Student: One isoleucine on this target, at the start of a helix, is hemmed in by both chains of an antibody Fv. The protein is a PTS EIIB type-3 domain-containing protein from Thomasclavelia.

The target sequence is MKRILLLCAAGITTSLLTKKLDDLIREVNEEYQVIACPVAEVAIQGIQAEILLLSPQVRFNYAKIQQMFPDKLVLKIGAEDYKNLNAEKIIKDLKNNLK

The starting Fv is VH: EVQLVESGGGLVQPGGSLRLSCVASGLTFSNSYISWVRQAPGKGLEWVSAIVATYDTTYYSDSVKGRFTISRDSSMNTLYLQMDSLRVEDTAVYFCARLGQLYWEGGRLYFTFHSYWGQGTLVTVSS VL: QSVVTQPPSVSAAPGQKVTISCSGGSFNFGYLDASWYQQLPGTAPKLLIYDNNKRPSGIPDRFSGSKSGTSATLDITGLQTGDEADYYCGTIDPSKDGIVFGGGTKLTVL

Predicted starting complex, target first:
Amino acid sequence: MKRILLLCAAGITTSLLTKKLDDLIREVNEEYQVIACPVAEVAIQGIQAEILLLSPQVRFNYAKIQQMFPDKLVLKIGAEDYKNLNAEKIIKDLKNNLK
Amino acid sequence: EVQLVESGGGLVQPGGSLRLSCVASGLTFSNSYISWVRQAPGKGLEWVSAIVATYDTTYYSDSVKGRFTISRDSSMNTLYLQMDSLRVEDTAVYFCARLGQLYWEGGRLYFTFHSYWGQGTLVTVSS
Amino acid sequence: QSVVTQPPSVSAAPGQKVTISCSGGSFNFGYLDASWYQQLPGTAPKLLIYDNNKRPSGIPDRFSGSKSGTSATLDITGLQTGDEADYYCGTIDPSKDGIVFGGGTKLTVL
Repeated sequence: MKRILLLCAAGITTSLLTKKLDDLIREVNEEYQVIACPVAEVAIQGIQAEILLLSPQVRFNYAKIQQMFPDKLVLKIGAEDYKNLNAEKIIKDLKNNLK
Repeated sequence: EVQLVESGGGLVQPGGSLRLSCVASGLTFSNSYISWVRQAPGKGLEWVSAIVATYDTTYYSDSVKGRFTISRDSSMNTLYLQMDSLRVEDTAVYFCARLGQLYWEGGRLYFTFHSYWGQGTLVTVSS
Repeated sequence: QSVVTQPPSVSAAPGQKVTISCSGGSFNFGYLDASWYQQLPGTAPKLLIYDNNKRPSGIPDRFSGSKSGTSATLDITGLQTGDEADYYCGTIDPSKDGIVFGGGTKLTVL
């Protein structure tokens, strides 16, 4: 089981987006699951993650988190995609950034 | 028994300031989505602001952003709303409410709408 | 401003049933959870229904919530004169990490 970590400020919109992303990934028979994580726990939970997604509220932490995990894919979710719960677009952007 | 008690309302001129307080008992704010909700006379409910007590992350409606500041004092189980640059359209009863709770289960973040409300405090902005 | 829509009023006789709907342009209750509130005249709102269809302790089962398509629905059966109140739905506004309330429905028991 491969993990995608959605880093958040523990907002209520994050709870909706995490569910929608996880549901869509399971529909395409991916080995991935989406797990929400407060940014304060990233040093521990990021170790086992394959991919880290940053919600807009924590995007200021991008450089620190990428430096912490230099060999992992770290992506920022666009503010418009977050606000609109556009999970399809986020997954498409994720796929476009994989090798 | 859960109880939320607001105070600090009153009459103020446009451009003035007020600070509202809400004291909670029978409820800890841990993992809570705590909010100010207002109701203008004869009007419906309007969400104003919220704080998520886990990391004290704050959120505001467009109508108050930049003028109002929500905060809390964890040692006193108290929520505040600092209201600056008040306008006549800010006239309302202001309710303190724990509108829901965020909790972690199985690597997921859930939100439940189970709410508790105070009785409100009246703010009148009039010249 | 984006407002979740409710009928402005409904009425029925004692003992009858009413249904109040809650819907709105960008708000799809297929994936959003709904809450419902009763506000008696001169009082604070009281939670009737949370998480679409759950009743807090003390709310009688003649109040029930559900979803149909992209709408949320409150049903009130066995109407009593004490049910005369304003009723609001509420849901998440994802654009602000906020809450949005419907405009309210005045229930009259004739």

What holds them together?

Tutor: All structures and binding outcomes here are computed predictions, not measurements. HC and LC mark the antibody's heavy and light chains, each numbered sequentially, and residues without either label belong to the target. Your isoleucine, I12, meets HC Y33, HC F111 and LC I92. The heavy chain also covers the A9 to G11 loop and A36 to P38, while CDR-L3 reaches T13, K83 and L85.

Student: Taking that as the baseline, is a variant with HC T57W and LC P94W worse at binding?

Tutor: Yes, it is predicted to be far worse. HC T57 in CDR-H2 rests on A9, and LC P94 in CDR-L3 fits against T13 and L85. With two tryptophans, no reliable pose emerges. Crowding is plausible, but either edit could be responsible.

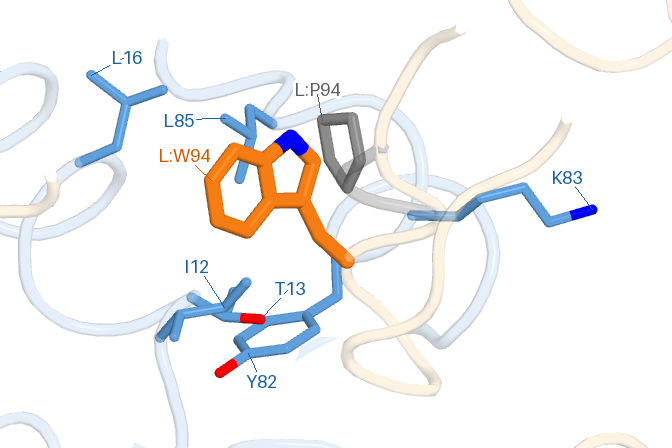
LC P94W near T13, K83 and L85, with the old side chain gray, the new one orange and target residues blue. Each close-up shows one of several predicted models, with close polar atoms joined by dashes; a bond that most other predictions lack is treated as absent in the text.

Student: Would LC D97I leave the Fv binding any differently?

Tutor: Yes, far more weakly in the prediction. This CDR-L3 aspartate hydrogen-bonds to the backbone of I12 and T13, and also to Q57. Backbone NH groups at a helix's start need acceptors, and isoleucine's side chain has none, which may be why the complex becomes uncertain.

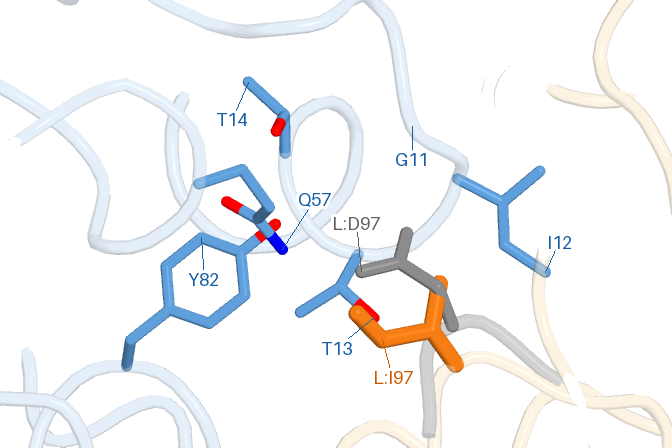
LC D97I laid onto the earlier pose, beside I12, T13 and Q57.

Student: Do HC Y33G and LC D97L bring about stronger binding?

Tutor: No, modelled binding weakens sharply, with no dependable placement. Glycine removes the CDR-H1 ring lying on I12, and leucine cannot make the aspartate's hydrogen bonds. Their separate costs are unknown.

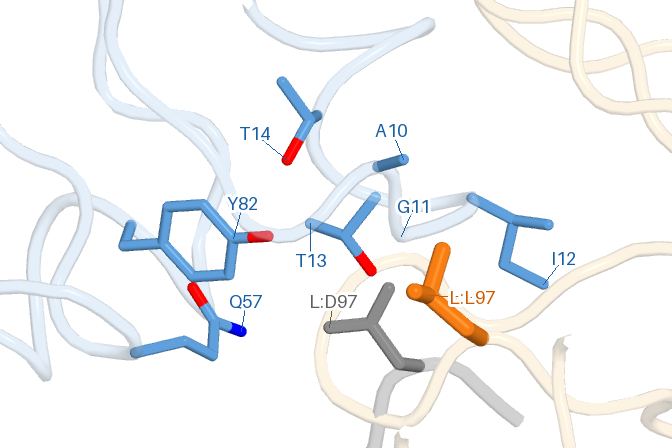
LC D97L laid onto the earlier pose, near G11, I12 and T13.

Student: Say whether LC P94D raises binding.

Tutor: It doesn't; predicted binding falls a long way. Proline's contacts with T13 and L85 give way to an unresolved pose. A charge probably sits badly in this partly nonpolar spot.

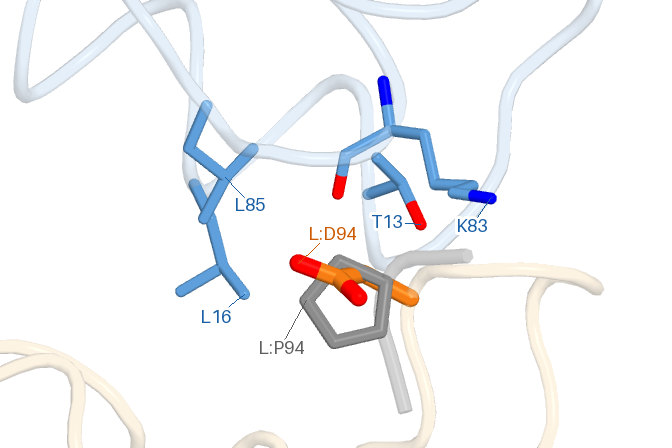
LC P94D among T13, L16, K83 and L85.

Student: In which direction does LC P94T shift affinity?

Tutor: Upward; affinity likely rises. Threonine keeps the backbone hydrogen bond to T13 and the packing on T13 and L85, then adds contact with K83 and a hydrogen bond to its backbone. That seems to outweigh LC Y31 leaving L85. This becomes the baseline.

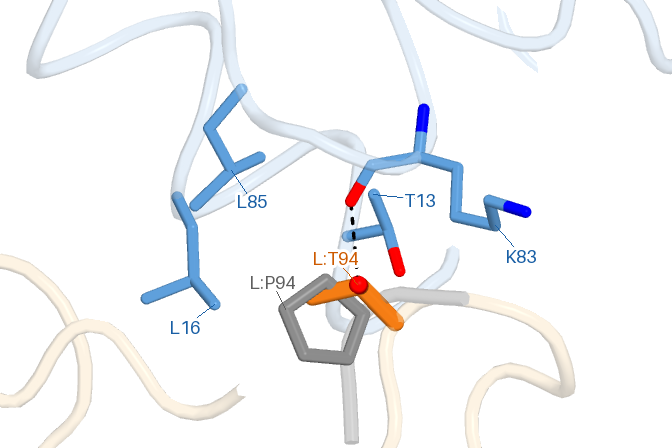
LC P94T with T13, K83 and L85.

Student: Would it bind better or worse after LC T94S?

Tutor: Worse, by the prediction. Serine still bonds to the K83 backbone but loses the packing on K83 and L85 and the bond to T13. Threonine's methyl group apparently matters alongside its hydroxyl.

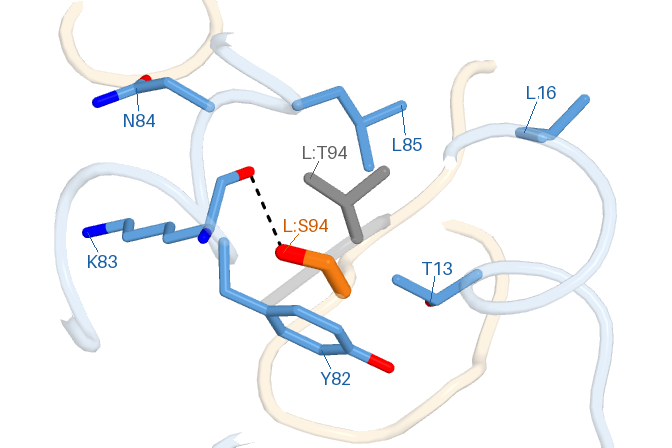
LC T94S beside T13, K83 and L85.

Student: Is HC L102T a poorer binder than the baseline?

Tutor: Yes, it is computed to be poorer. This CDR-H3 leucine covers G11 and I12, whereas threonine makes no lasting contact, probably because it is too short. HC W104 also loses C37, and LC T94 loses L85.

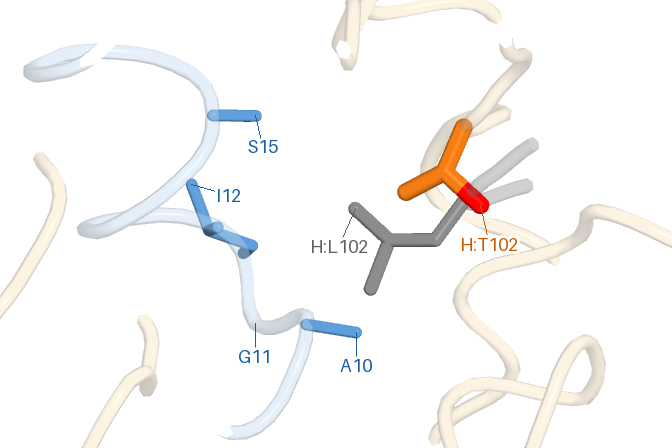
HC L102T near A10, G11 and I12.

Student: Does LC T94L make any difference?

Tutor: Yes, weaker binding is expected. Leucine retains T13 and L85 but has no hydroxyl for the K83 backbone. LC S95 also slips off K83, and HC F111 loses a backbone bond to S15. Nonpolar bulk seems a poor substitute.

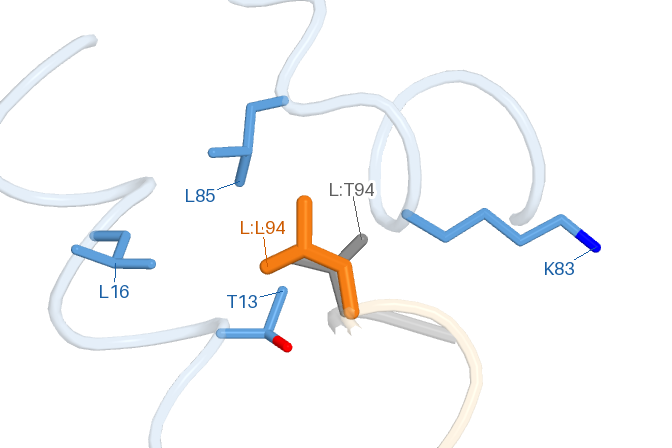
LC T94L facing T13, K83 and L85.

Student: Does HC L109I strengthen binding?

Tutor: No; predicted binding roughly matches the baseline. In CDR-H3, isoleucine keeps leucine's contacts with T14 and S15 and trades A10 for A36, while HC F111 loses its bond to S15. Either branching pattern seems to fit, and leucine stays.

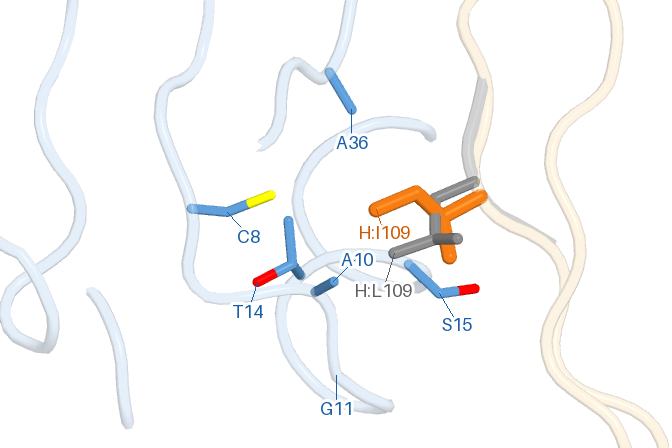
HC L109I among A10, T14, S15 and A36.

Student: Tell me whether HC F113L with LC T94P raises binding.

Tutor: It doesn't; the model has binding lower. Neither residue at HC 113 in CDR-H3 holds on to the target. Proline touches L16 but gives up K83, and HC L109 and HC F111 lose their bonds to S15. The reversal fits threonine's earlier advantage, though HC F113L could act indirectly.

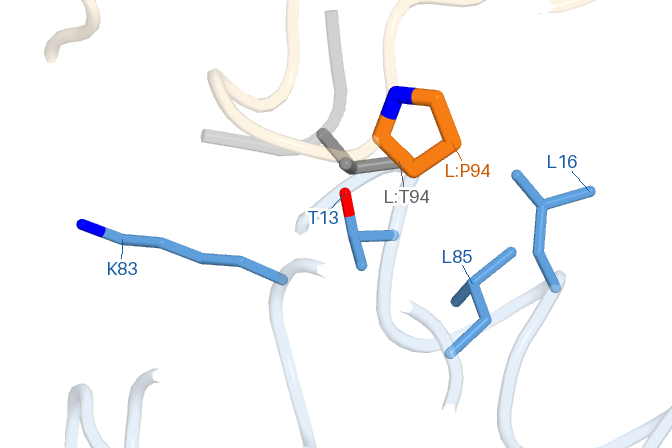
LC T94P near T13, L16, K83 and L85.

Student: Predict which way HC Y59F moves affinity.

Tutor: Neither way; affinity is likely about the same. The CDR-H2 tyrosine only grazes A9 to G11 and Q57. Phenylalanine settles on G11, and LC D97 gains a bond to Q57. The hydroxyl appears dispensable in this baseline, which stays unchanged.

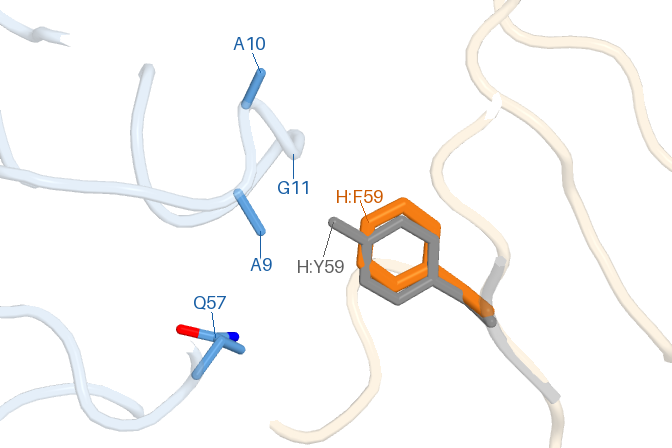
HC Y59F beside A9, A10, G11 and Q57.

Student: Is binding better or worse after LC T94F and LC S95E?

Tutor: Much worse, as predicted, and without a trustworthy pose. Both original residues touch K83. Glutamate might suit a lysine, but phenylalanine lacks threonine's hydroxyl and may crowd the site. This step cannot separate them.

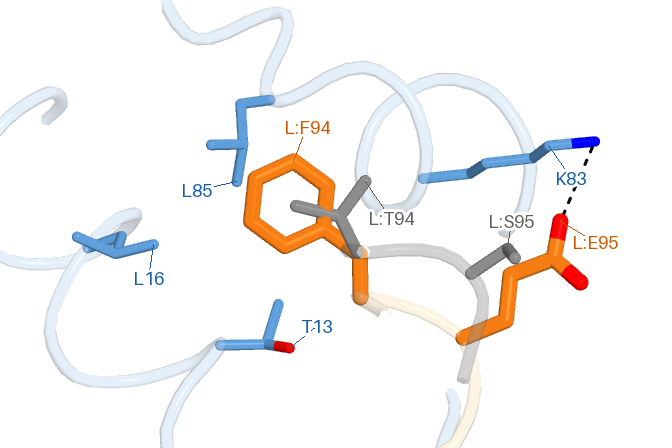
LC T94F and LC S95E near T13, K83 and L85.

Student: Is the variant with HC Y55F and HC L102V worse at binding?

Tutor: Yes, it is modelled as worse. HC Y55 in CDR-H2 touches A10 and P38 and hydrogen-bonds to E41; phenylalanine keeps only A10. Valine loses I12 and scarcely reaches G11. Either loss could contribute.

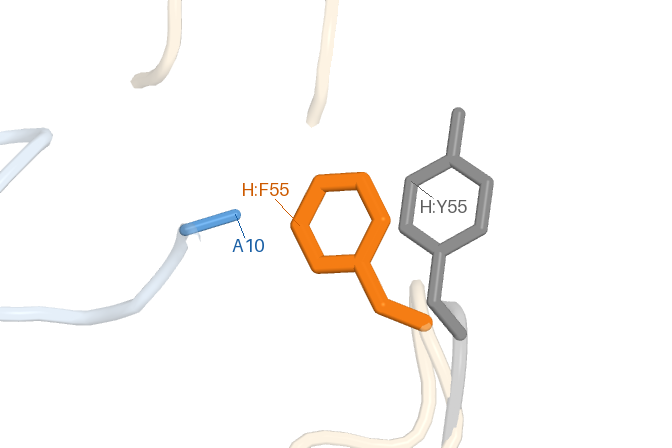
HC Y55F near A10, with the old binder laid onto the new pose.

Student: Would HC W104Y with LC T94P change binding?

Tutor: Yes, it is expected to weaken. Tyrosine in CDR-H3 keeps tryptophan's contacts with A36, C37 and P38, while proline again forfeits K83. Contacts around A9 and A10 also shuffle. Since proline alone is already predicted weaker, the smaller ring's effect is unclear.

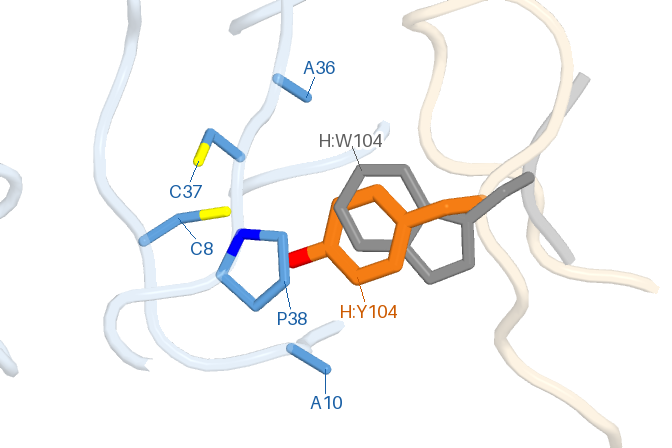
HC W104Y against A36, C37 and P38.

Student: Do HC L102M and LC D97N produce stronger binding?

Tutor: Yes, far stronger binding is predicted. Methionine, long and flexible, keeps G11 and I12 and extends to A10. Asparagine preserves the backbone bonds to I12 and T13 and gains one to Y82, as its amide can both accept and donate. HC V52 and HC Y59 close on A10, although HC R108 loses its salt bridge with D22 and HC T57 its bond to A9. Neither edit can take sole credit, and both enter the baseline.

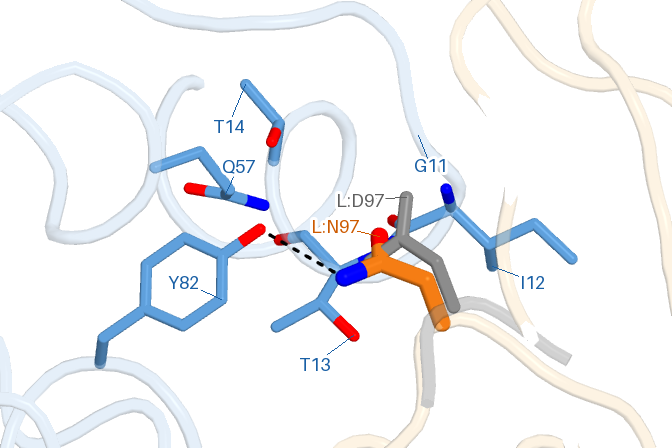
LC D97N beside I12, T13 and Y82.

Student: Do HC M102L and HC G107M raise binding?

Tutor: They don't; computed binding drops steeply. Leucine touches only G11, and HC V52 and HC Y59 leave A10. HC G107 in CDR-H3 makes a backbone-to-backbone hydrogen bond with A36, which methionine exchanges for contact with I35. A side chain there may disturb the pairing, but both edits could contribute.

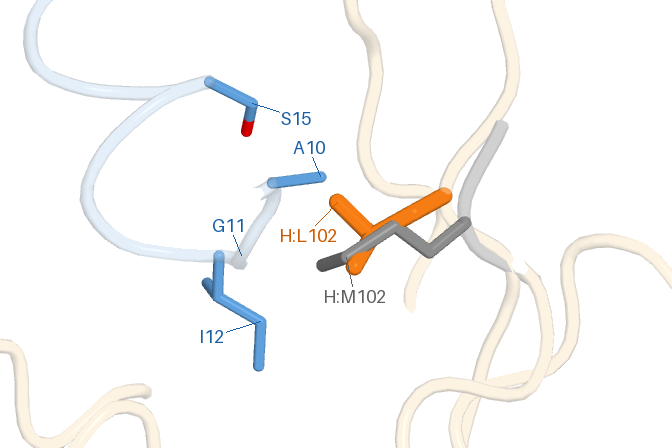
HC M102L near A10, G11 and I12.

Student: Which design comes out best overall?

Tutor: The one carrying LC P94T, HC L102M and LC D97N. It is predicted to bind far better than the start, with a confidently modelled interface.

Its sequence is VH: EVQLVESGGGLVQPGGSLRLSCVASGLTFSNSYISWVRQAPGKGLEWVSAIVATYDTTYYSDSVKGRFTISRDSSMNTLYLQMDSLRVEDTAVYFCARLGQMYWEGGRLYFTFHSYWGQGTLVTVSS VL: QSVVTQPPSVSAAPGQKVTISCSGGSFNFGYLDASWYQQLPGTAPKLLIYDNNKRPSGIPDRFSGSKSGTSATLDITGLQTGDEADYYCGTIDTSKNGIVFGGGTKLTVL

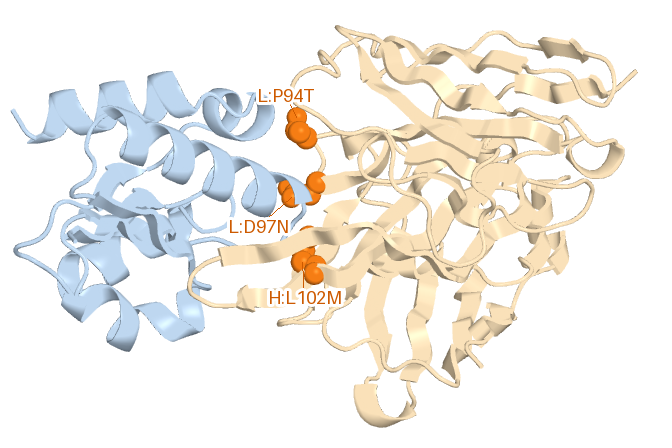
The final complex, with the target pale blue, the binder pale orange and the changed side chains as orange spheres.

Student: So what does this target want from a binder?

Tutor: The predictions favor a polar acceptor at LC 97 for the backbone of I12 and T13, and a long nonpolar side chain at HC 102 over A10 to I12. Asparagine and methionine do best, as a pair. At LC 94 they favor threonine, which both packs on L85 and bonds to the K83 backbone.

The best design also keeps aromatic rings on I12 and around P38, and glycine at HC 107 against A36, though none of these is changed on its own. HC 109 accepts leucine or isoleucine, and HC 59 tyrosine or phenylalanine in the earlier baseline. The predictions argue against a nonpolar residue at LC 97, a short one at HC 102, and bulk or negative charge at LC 94.